Designing a minibinder against a bacterial heme-binding protein

The target is a bacterial heme-binding protein, possibly a single domain of it, with this sequence: MVLTDELVDALCKAAKDKSEKVGVDISFAICDASGLPKAFRRYGEALVLSTTLVPGKAYTAAITQCKTKDVAAASSEGAPLMAIQTNDPRITLVAGGYPFFIKGKIVGGLGVGGGTEEQDCTIAEYVVSVFEEFTTK

The site of interest is a patch of helices and loops, with some strand residues alongside. The binder is a 66-residue minibinder with two helices, and it starts from this sequence: GLSKLERMRERFARMMKLKDEMKAELEANAGGDPEEQKKLKEEIPALIAKMVKLGLAIHKEAQKEQ

The predicted pose of the binder on its target:
């Protein structure tokens, strides 16, 4: 599956529009199913740390095919996943990363950062819903 | 039949559906039987760990076809 430039642009716009309604500046990233970057935007004065974390959220979601919140929950307290960051430093255990699929096949990952966990996830979930409208309904 | 990659993706999809059902059950039983809630709270992270391992395996297997 290839993310077209038009779809990527639409997803970036959706993220920006939703962040404005939520009232927070965000960084936003998309990568493809292989984890290769497709887009990054730091909107407004989004927190500097989000610039570093957000591409990692997208990457982690794409390669694990799980939300980064779920990966983080499974990575604590000596669990087998606690070593996952040692093997791949781009793995990011911070909420706001979401995979997206067509008919069960991973298409890519996106990441939102700069707000609270709830704000980041709300914006990310909206963008995933926009993706789903483009592809399946 | 299905390829190895297709079988892995089907297994992942079943695990994702089960995880969503278990999370929904936990929410529906908020304030309910404490033993049932404890079981779900332990099983959901374990299932997610298995899903993450499978997702990484699918990613690695898909790269072989590239």

All structures and binding effects described here are computed, and none has been measured at the bench. Each mutant is built on the running best and compared with it, beginning with the starting design, which cannot be placed on the target with any confidence.

Introduced into the starting design, arginine 9 to glutamine and phenylalanine 12 to arginine produce a predicted loss in binding. Both positions lie in the binder's first helix. Neither parent nor mutant has a reliable bound structure, so there are no contacts to explain the result, and the effects of the two substitutions cannot be separated. The starting design stays.

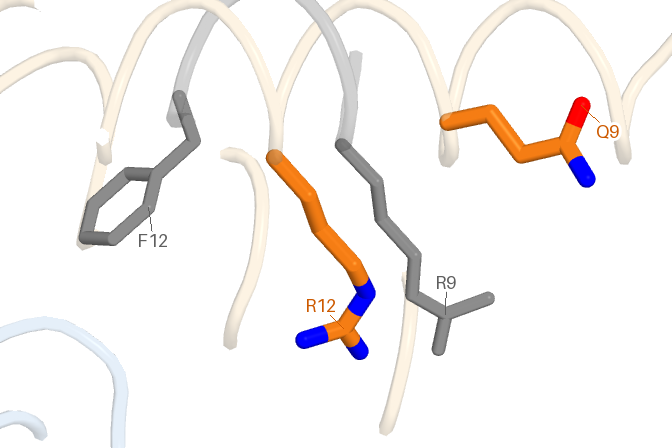
Arginine 9 to glutamine and phenylalanine 12 to arginine, with the old binder laid onto the new pose, old side chains gray and new ones orange; target residues, blue in the close-ups, are too distant to be drawn here. Each close-up shows one of several predicted models, with close polar atoms joined by dashes; only those that persist from model to model count as bonds in the text.

With lysine 53 to leucine, the prediction is that the mutant probably binds more tightly than the running best. The binder now takes up a definite position, in which Leu53, on its second helix, rests against the target's loop residue Leu81. A leucine can cover that nonpolar side chain without bringing a charge into the interface, which is a plausible source of the gain. This mutant becomes the running best.

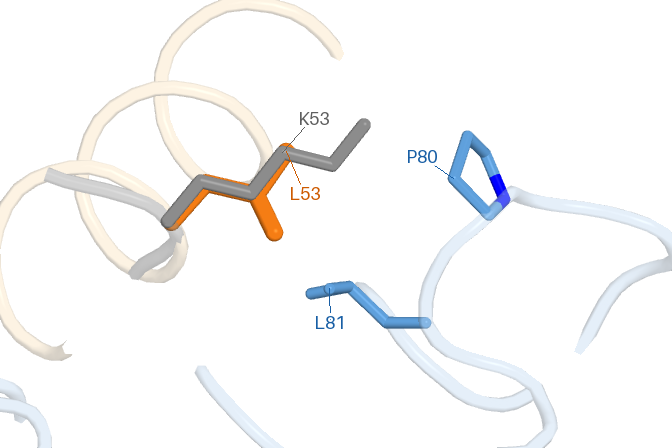
Lysine 53 to leucine, shown with target residues Pro80 and Leu81.

Predicted binding after arginine 9 to methionine and methionine 51 to tyrosine is, tentatively, reduced. In the running best, Arg9 lies against the target's Lys105, putting two positive charges close together, while Met51 on the second helix just grazes target Thr64 and Cys66. The mutant has no dependable placement. Removing a like charge ought to help, so I suspect that the rigid tyrosine ring fits poorly where a flexible methionine sat, although either substitution could be responsible. Both are dropped.

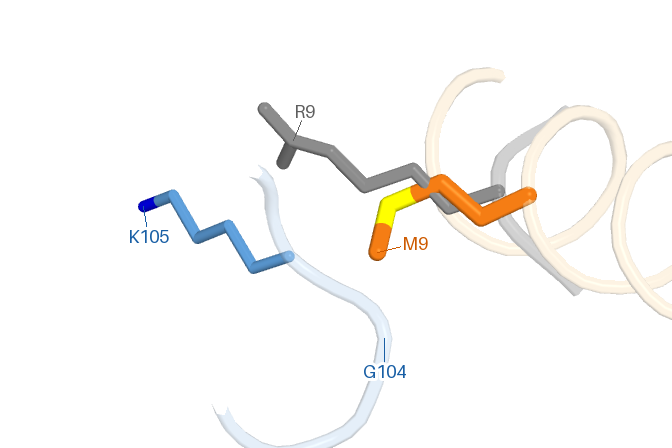
Arginine 9 to methionine, shown with target residues Gly104 and Lys105.

Made together in the running best, lysine 23 to arginine and glycine 55 to histidine produce a large loss in computed binding. The binder's Lys23, on the first helix, forms a salt bridge with target Asp70, and its Gly55, on the second, lightly touches target Ile63, Thr64 and Gln65. After the change, no clear binding mode remains. Arginine could in principle keep the salt bridge, whereas histidine adds a whole ring where the bare backbone already meets the target. Crowding at position 55 is therefore the likelier cause, though it is not isolated here. Neither change is kept.

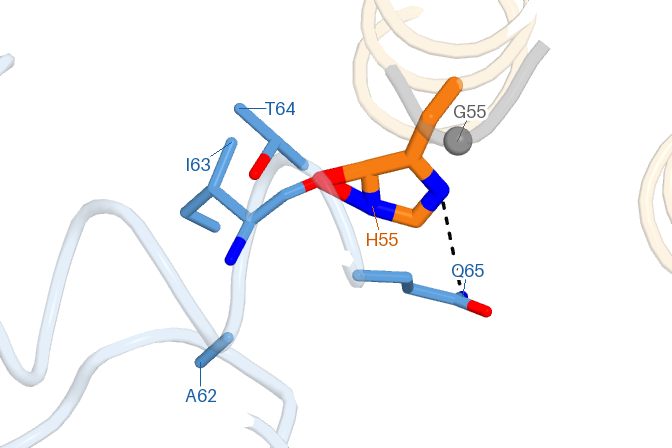
Glycine 55 to histidine, shown with target residues Ala62, Ile63, Thr64 and Gln65.

The mutant carrying phenylalanine 12 to aspartate is modelled as probably far looser than the running best. The binder's Phe12 normally lays its ring against target Gln65 and Cys66, and with aspartate there the complex is no longer well defined. This single substitution trades a broad nonpolar surface for a short carboxylate that is costly to take out of water, which would account for the loss. Phe12 stays.

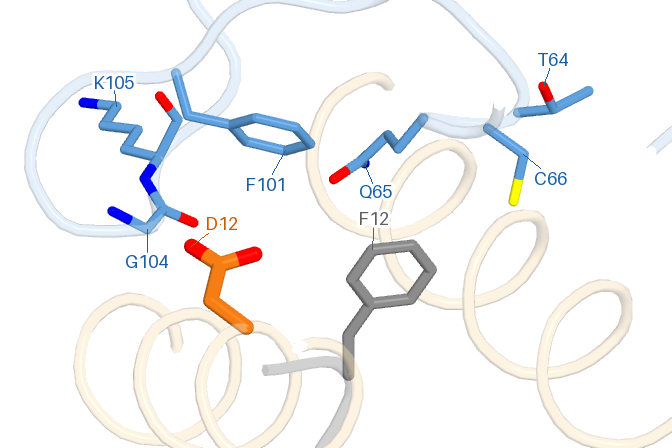
Phenylalanine 12 to aspartate, laid onto the earlier design's pose, with target residues including Gln65, Cys66 and Phe101.

After arginine 9 to glutamate and valine 52 to tyrosine, predicted binding appears greatly reduced. The binder's Val52 nestles among target Thr64, Cys66, Val71 and Leu81, and the mutant loses any convincing fit to the site. Glutamate at position 9 should, on charge alone, suit the neighbouring target Lys105 better than arginine does. That points, by inference only, to tyrosine being too large for the space valine fills. The pair is discarded.

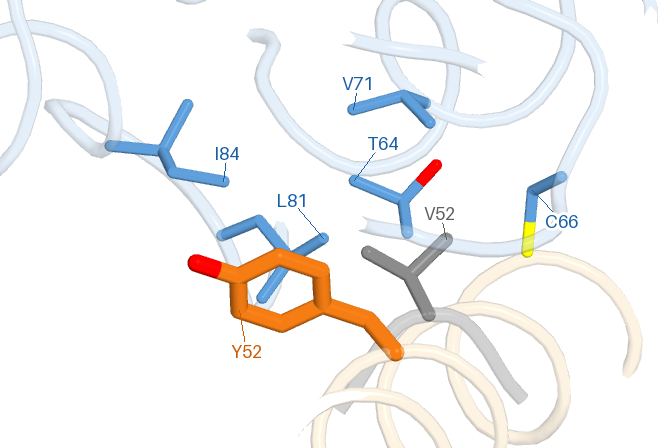
Valine 52 to tyrosine, shown with target residues Thr64, Cys66, Val71, Leu81 and Ile84.

Introducing valine 52 to histidine and leucine 56 to serine produces a large predicted loss in binding. Leu56 sits one turn along the second helix from Val52 and covers target Ile63 and Thr64, so the two make a continuous nonpolar ridge. The mutant puts a larger, polar ring at one position and a small hydroxyl at the other, and it cannot be reliably positioned. Disrupting the ridge probably explains this, though I cannot divide the blame between the substitutions. The running best is unchanged.

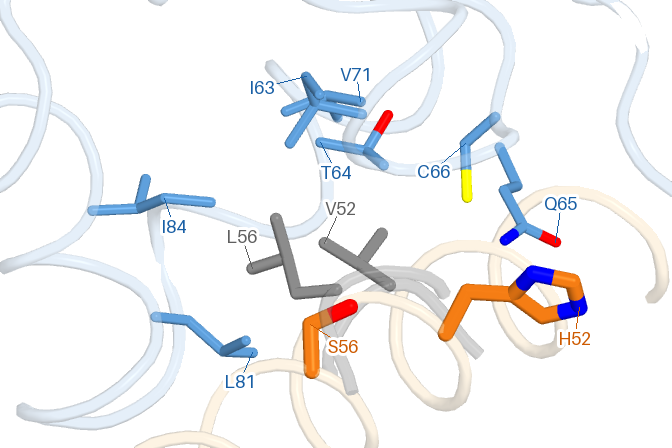
Valine 52 to histidine and leucine 56 to serine, with target residues including Ile63, Thr64, Cys66, Val71 and Leu81.

With glutamate 35 to lysine, computed binding is probably indistinguishable from that of the running best. Position 35 lies early in the binder's second helix, and neither side chain makes a lasting contact with the target. That is presumably why even a charge reversal goes unnoticed. The substitution is not carried forward.

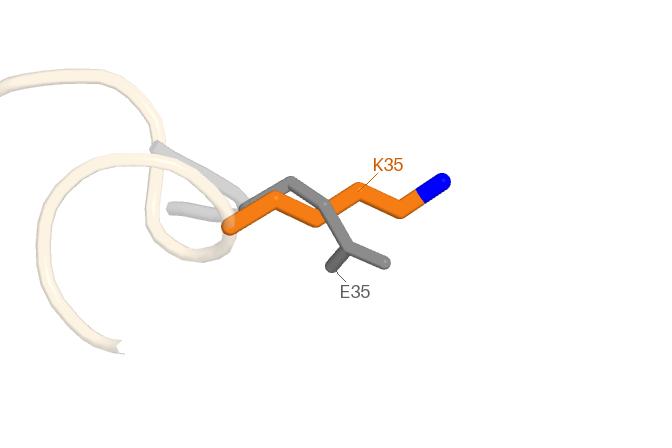
Glutamate 35 to lysine, with no target residue near enough to be drawn.

Modelled binding after leucine 56 to tyrosine is, tentatively, unchanged. Where leucine touches target Ile63 and Thr64, tyrosine keeps Ile63, gives up Thr64 and reaches Asp88. The binder's Ile58 also loses its contact with target Gln65. There seems to be room for a ring at position 56, but what it gains may simply offset what it loses. Leu56 is retained.

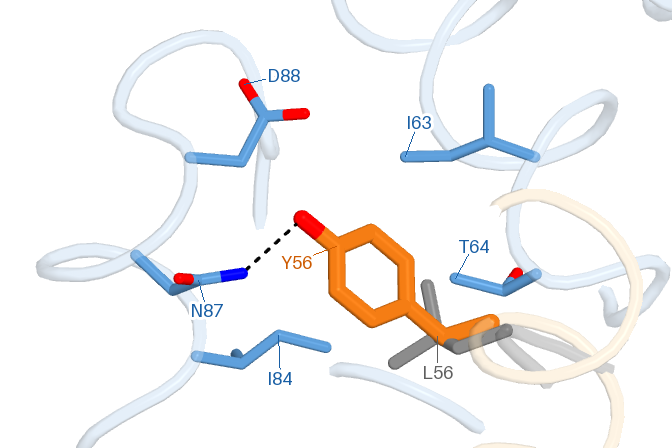
Leucine 56 to tyrosine, shown with target residues Ile63, Thr64, Ile84, Asn87 and Asp88.

Placed in the running best, lysine 23 to tyrosine and leucine 26 to alanine produce no net change in predicted binding. The salt bridge to target Asp70 gives way to a hydrogen bond from Tyr23, and the binder's Ile48 picks up a contact with target Ala74. Position 26, also in the first helix, has no consistent contact before or after. Asp70 may thus accept a neutral donor in place of a positive partner, although the other changes could be masking a cost. Neither substitution is adopted.

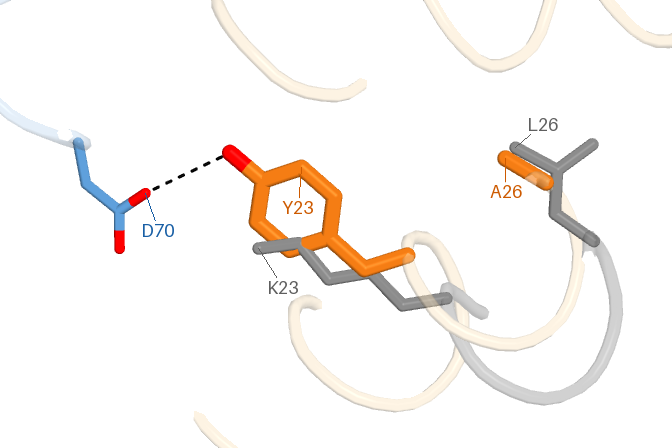
Lysine 23 to tyrosine and leucine 26 to alanine, shown with target residue Asp70.

For phenylalanine 12 to tyrosine, the prediction is probably looser binding than the running best. The only addition is a hydroxyl on the ring that lies against target Gln65 and Cys66, yet the binder no longer settles into a trustworthy position. The loss is smaller than with aspartate, which suggests that the ring is useful but that its tip has little room for a polar group. Phenylalanine is kept.

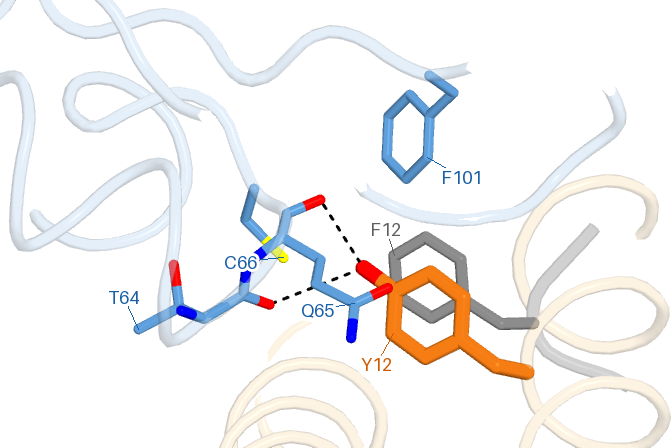
Phenylalanine 12 to tyrosine, shown with target residues Thr64, Gln65, Cys66 and Phe101.

Computed binding after arginine 9 to glutamine alone is, tentatively, improved. Arg9 presses against the target's Lys105, whereas the neutral Gln9 merely brushes target Gly104. Since the gain comes with less contact, relief of charge repulsion is the natural reading. It also suggests that arginine at position 12 was the liability in the first mutant, although that had a different parent. Gln9 joins Leu53 in the running best.

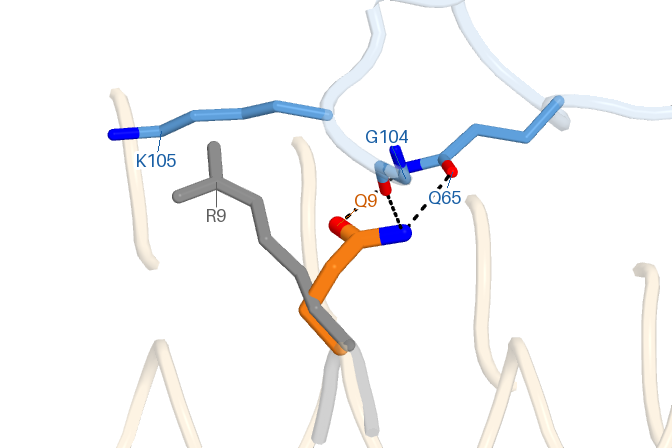
Arginine 9 to glutamine, shown with target residues Gln65, Gly104 and Lys105.

Introduced into this new running best, alanine 49 to leucine produces no net change in expected binding. Ala49, on the binder's second helix, sits against both Pro80 and Leu81 of the target, while leucine engages only Leu81. The larger side chain is apparently accommodated without covering the loop any better, and alanine remains.

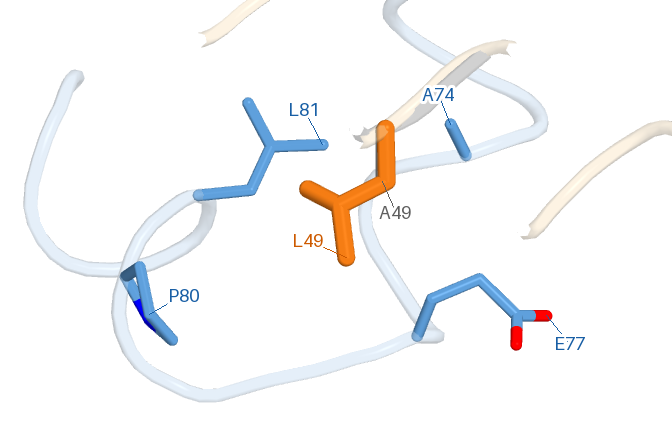
Alanine 49 to leucine, shown with target residues Ala74, Glu77, Pro80 and Leu81.

The mutant with glutamate 36 to alanine and histidine 59 to phenylalanine is modelled as probably tighter than the running best. Both positions are on the second helix. Residue 36 has no persistent target contact in either form, while Phe59 lies against target Ser34 and Ile63, just as His59 did. A more hydrophobic ring may suit Ile63 better, but the partners are the same and alanine could help by stabilising the helix, so neither substitution can claim the gain alone. Both are carried forward.

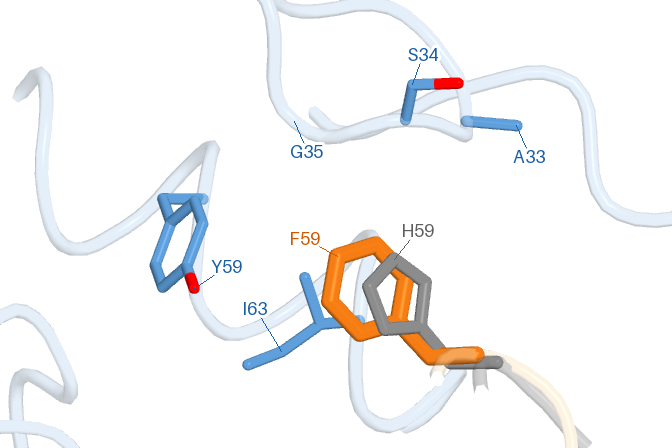
Histidine 59 to phenylalanine, shown with target residues Ala33, Ser34, Gly35, Tyr59 and Ile63.

After phenylalanine 12 to lysine, predicted binding appears sharply reduced. The ring that covered target Gln65 and Cys66 is gone, and the bound arrangement again becomes uncertain. With both a negative and a positive side chain doing badly here, the sign of the charge seems to matter less than the loss of a nonpolar ring. The mutant is set aside.

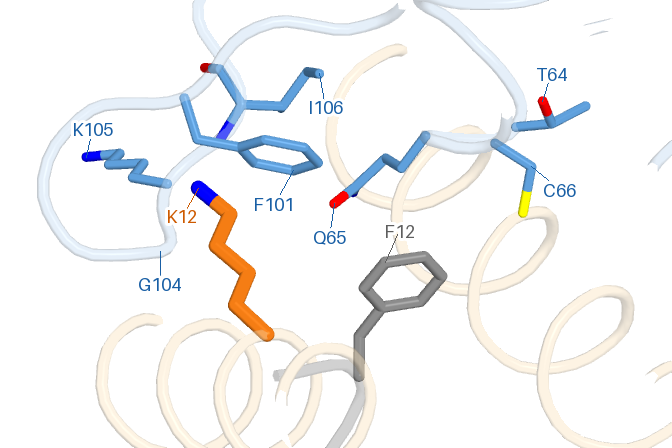
Phenylalanine 12 to lysine, laid onto the earlier design's pose, with target residues including Gln65, Cys66, Phe101 and Lys105.

Added to the running best, lysine 19 to leucine and proline 45 to isoleucine produce a predicted gain in binding. Residue 19, on the first helix, only skims target Asp70 in either form. On the second helix, Pro45 has no stable contact, but Ile45 reaches target Pro80, and the binder's Ile48 gains target Ala74. Elsewhere, Gln9 loses the hydrogen bonds it makes in the running best to target Gln65 and the backbone of Gly104, and the binder's Leu56 loses touch with target Ile84. New nonpolar packing, perhaps with a more regular helix once proline is gone, seems to outweigh those losses, although neither substitution is tested alone. Both are kept.

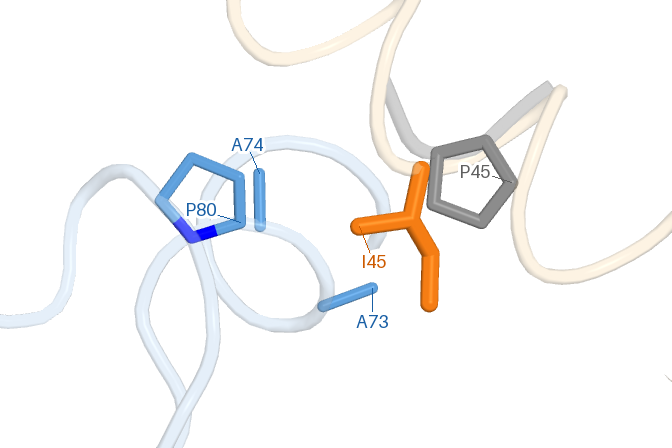
Proline 45 to isoleucine, shown with target residues Ala73, Ala74 and Pro80.

That mutant is the best design overall. It differs from the start by Gln9, Leu19, Ala36, Ile45, Leu53 and Phe59, and it is predicted to bind far better, with a confidently modelled interface. Its sequence is: GLSKLERMQERFARMMKLLDEMKAELEANAGGDPEAQKKLKEEIIALIAKMVLLGLAIFKEAQKEQ

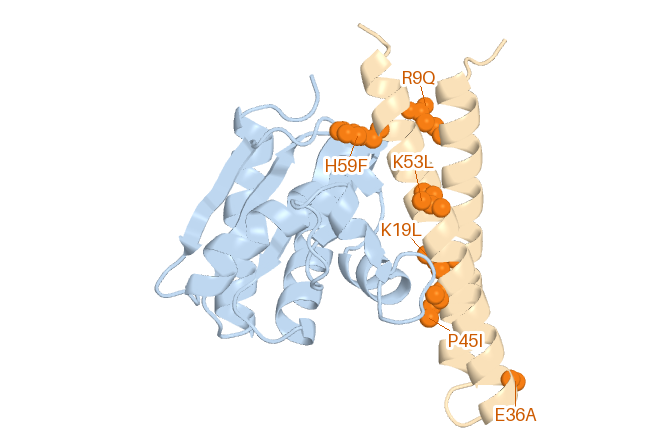
The whole final complex, with the target pale blue, the binder pale orange and the side chains that differ from the start as orange spheres.

What the predictions favor against this target is chiefly a long nonpolar face on the binder's second helix. Ile45, Ala49 and Leu53 cover the target's Pro80 and Leu81 loop, Ile48 meets its Asp70 and Ala74, and Met51 meets its Cys66. In the middle, a compact Val52 fits among target Thr64, Cys66, Val71 and Leu81, and further along Leu56 and the aromatic Phe59 share target Ile63. Extra bulk is tolerated at binder positions 49 and 56 but brings no predicted benefit. Rings at 51, 52 and 55, and serine at 56, look best avoided, although that evidence comes only from double mutants.

On the first helix, the predictions favor phenylalanine at position 12, which in the final design lies against target Gln65, Cys66 and Phe101, with the binder's Met16 also touching Phe101. A charge of either sign at 12 is strongly disfavored, and even an added hydroxyl costs predicted binding. Position 23 suits a side chain that can pair with target Asp70 by a salt bridge or a hydrogen bond, though Lys23 also sits near the like charge of target Lys67. At position 9, the predictions prefer neutral glutamine to an arginine set against the target's Lys105.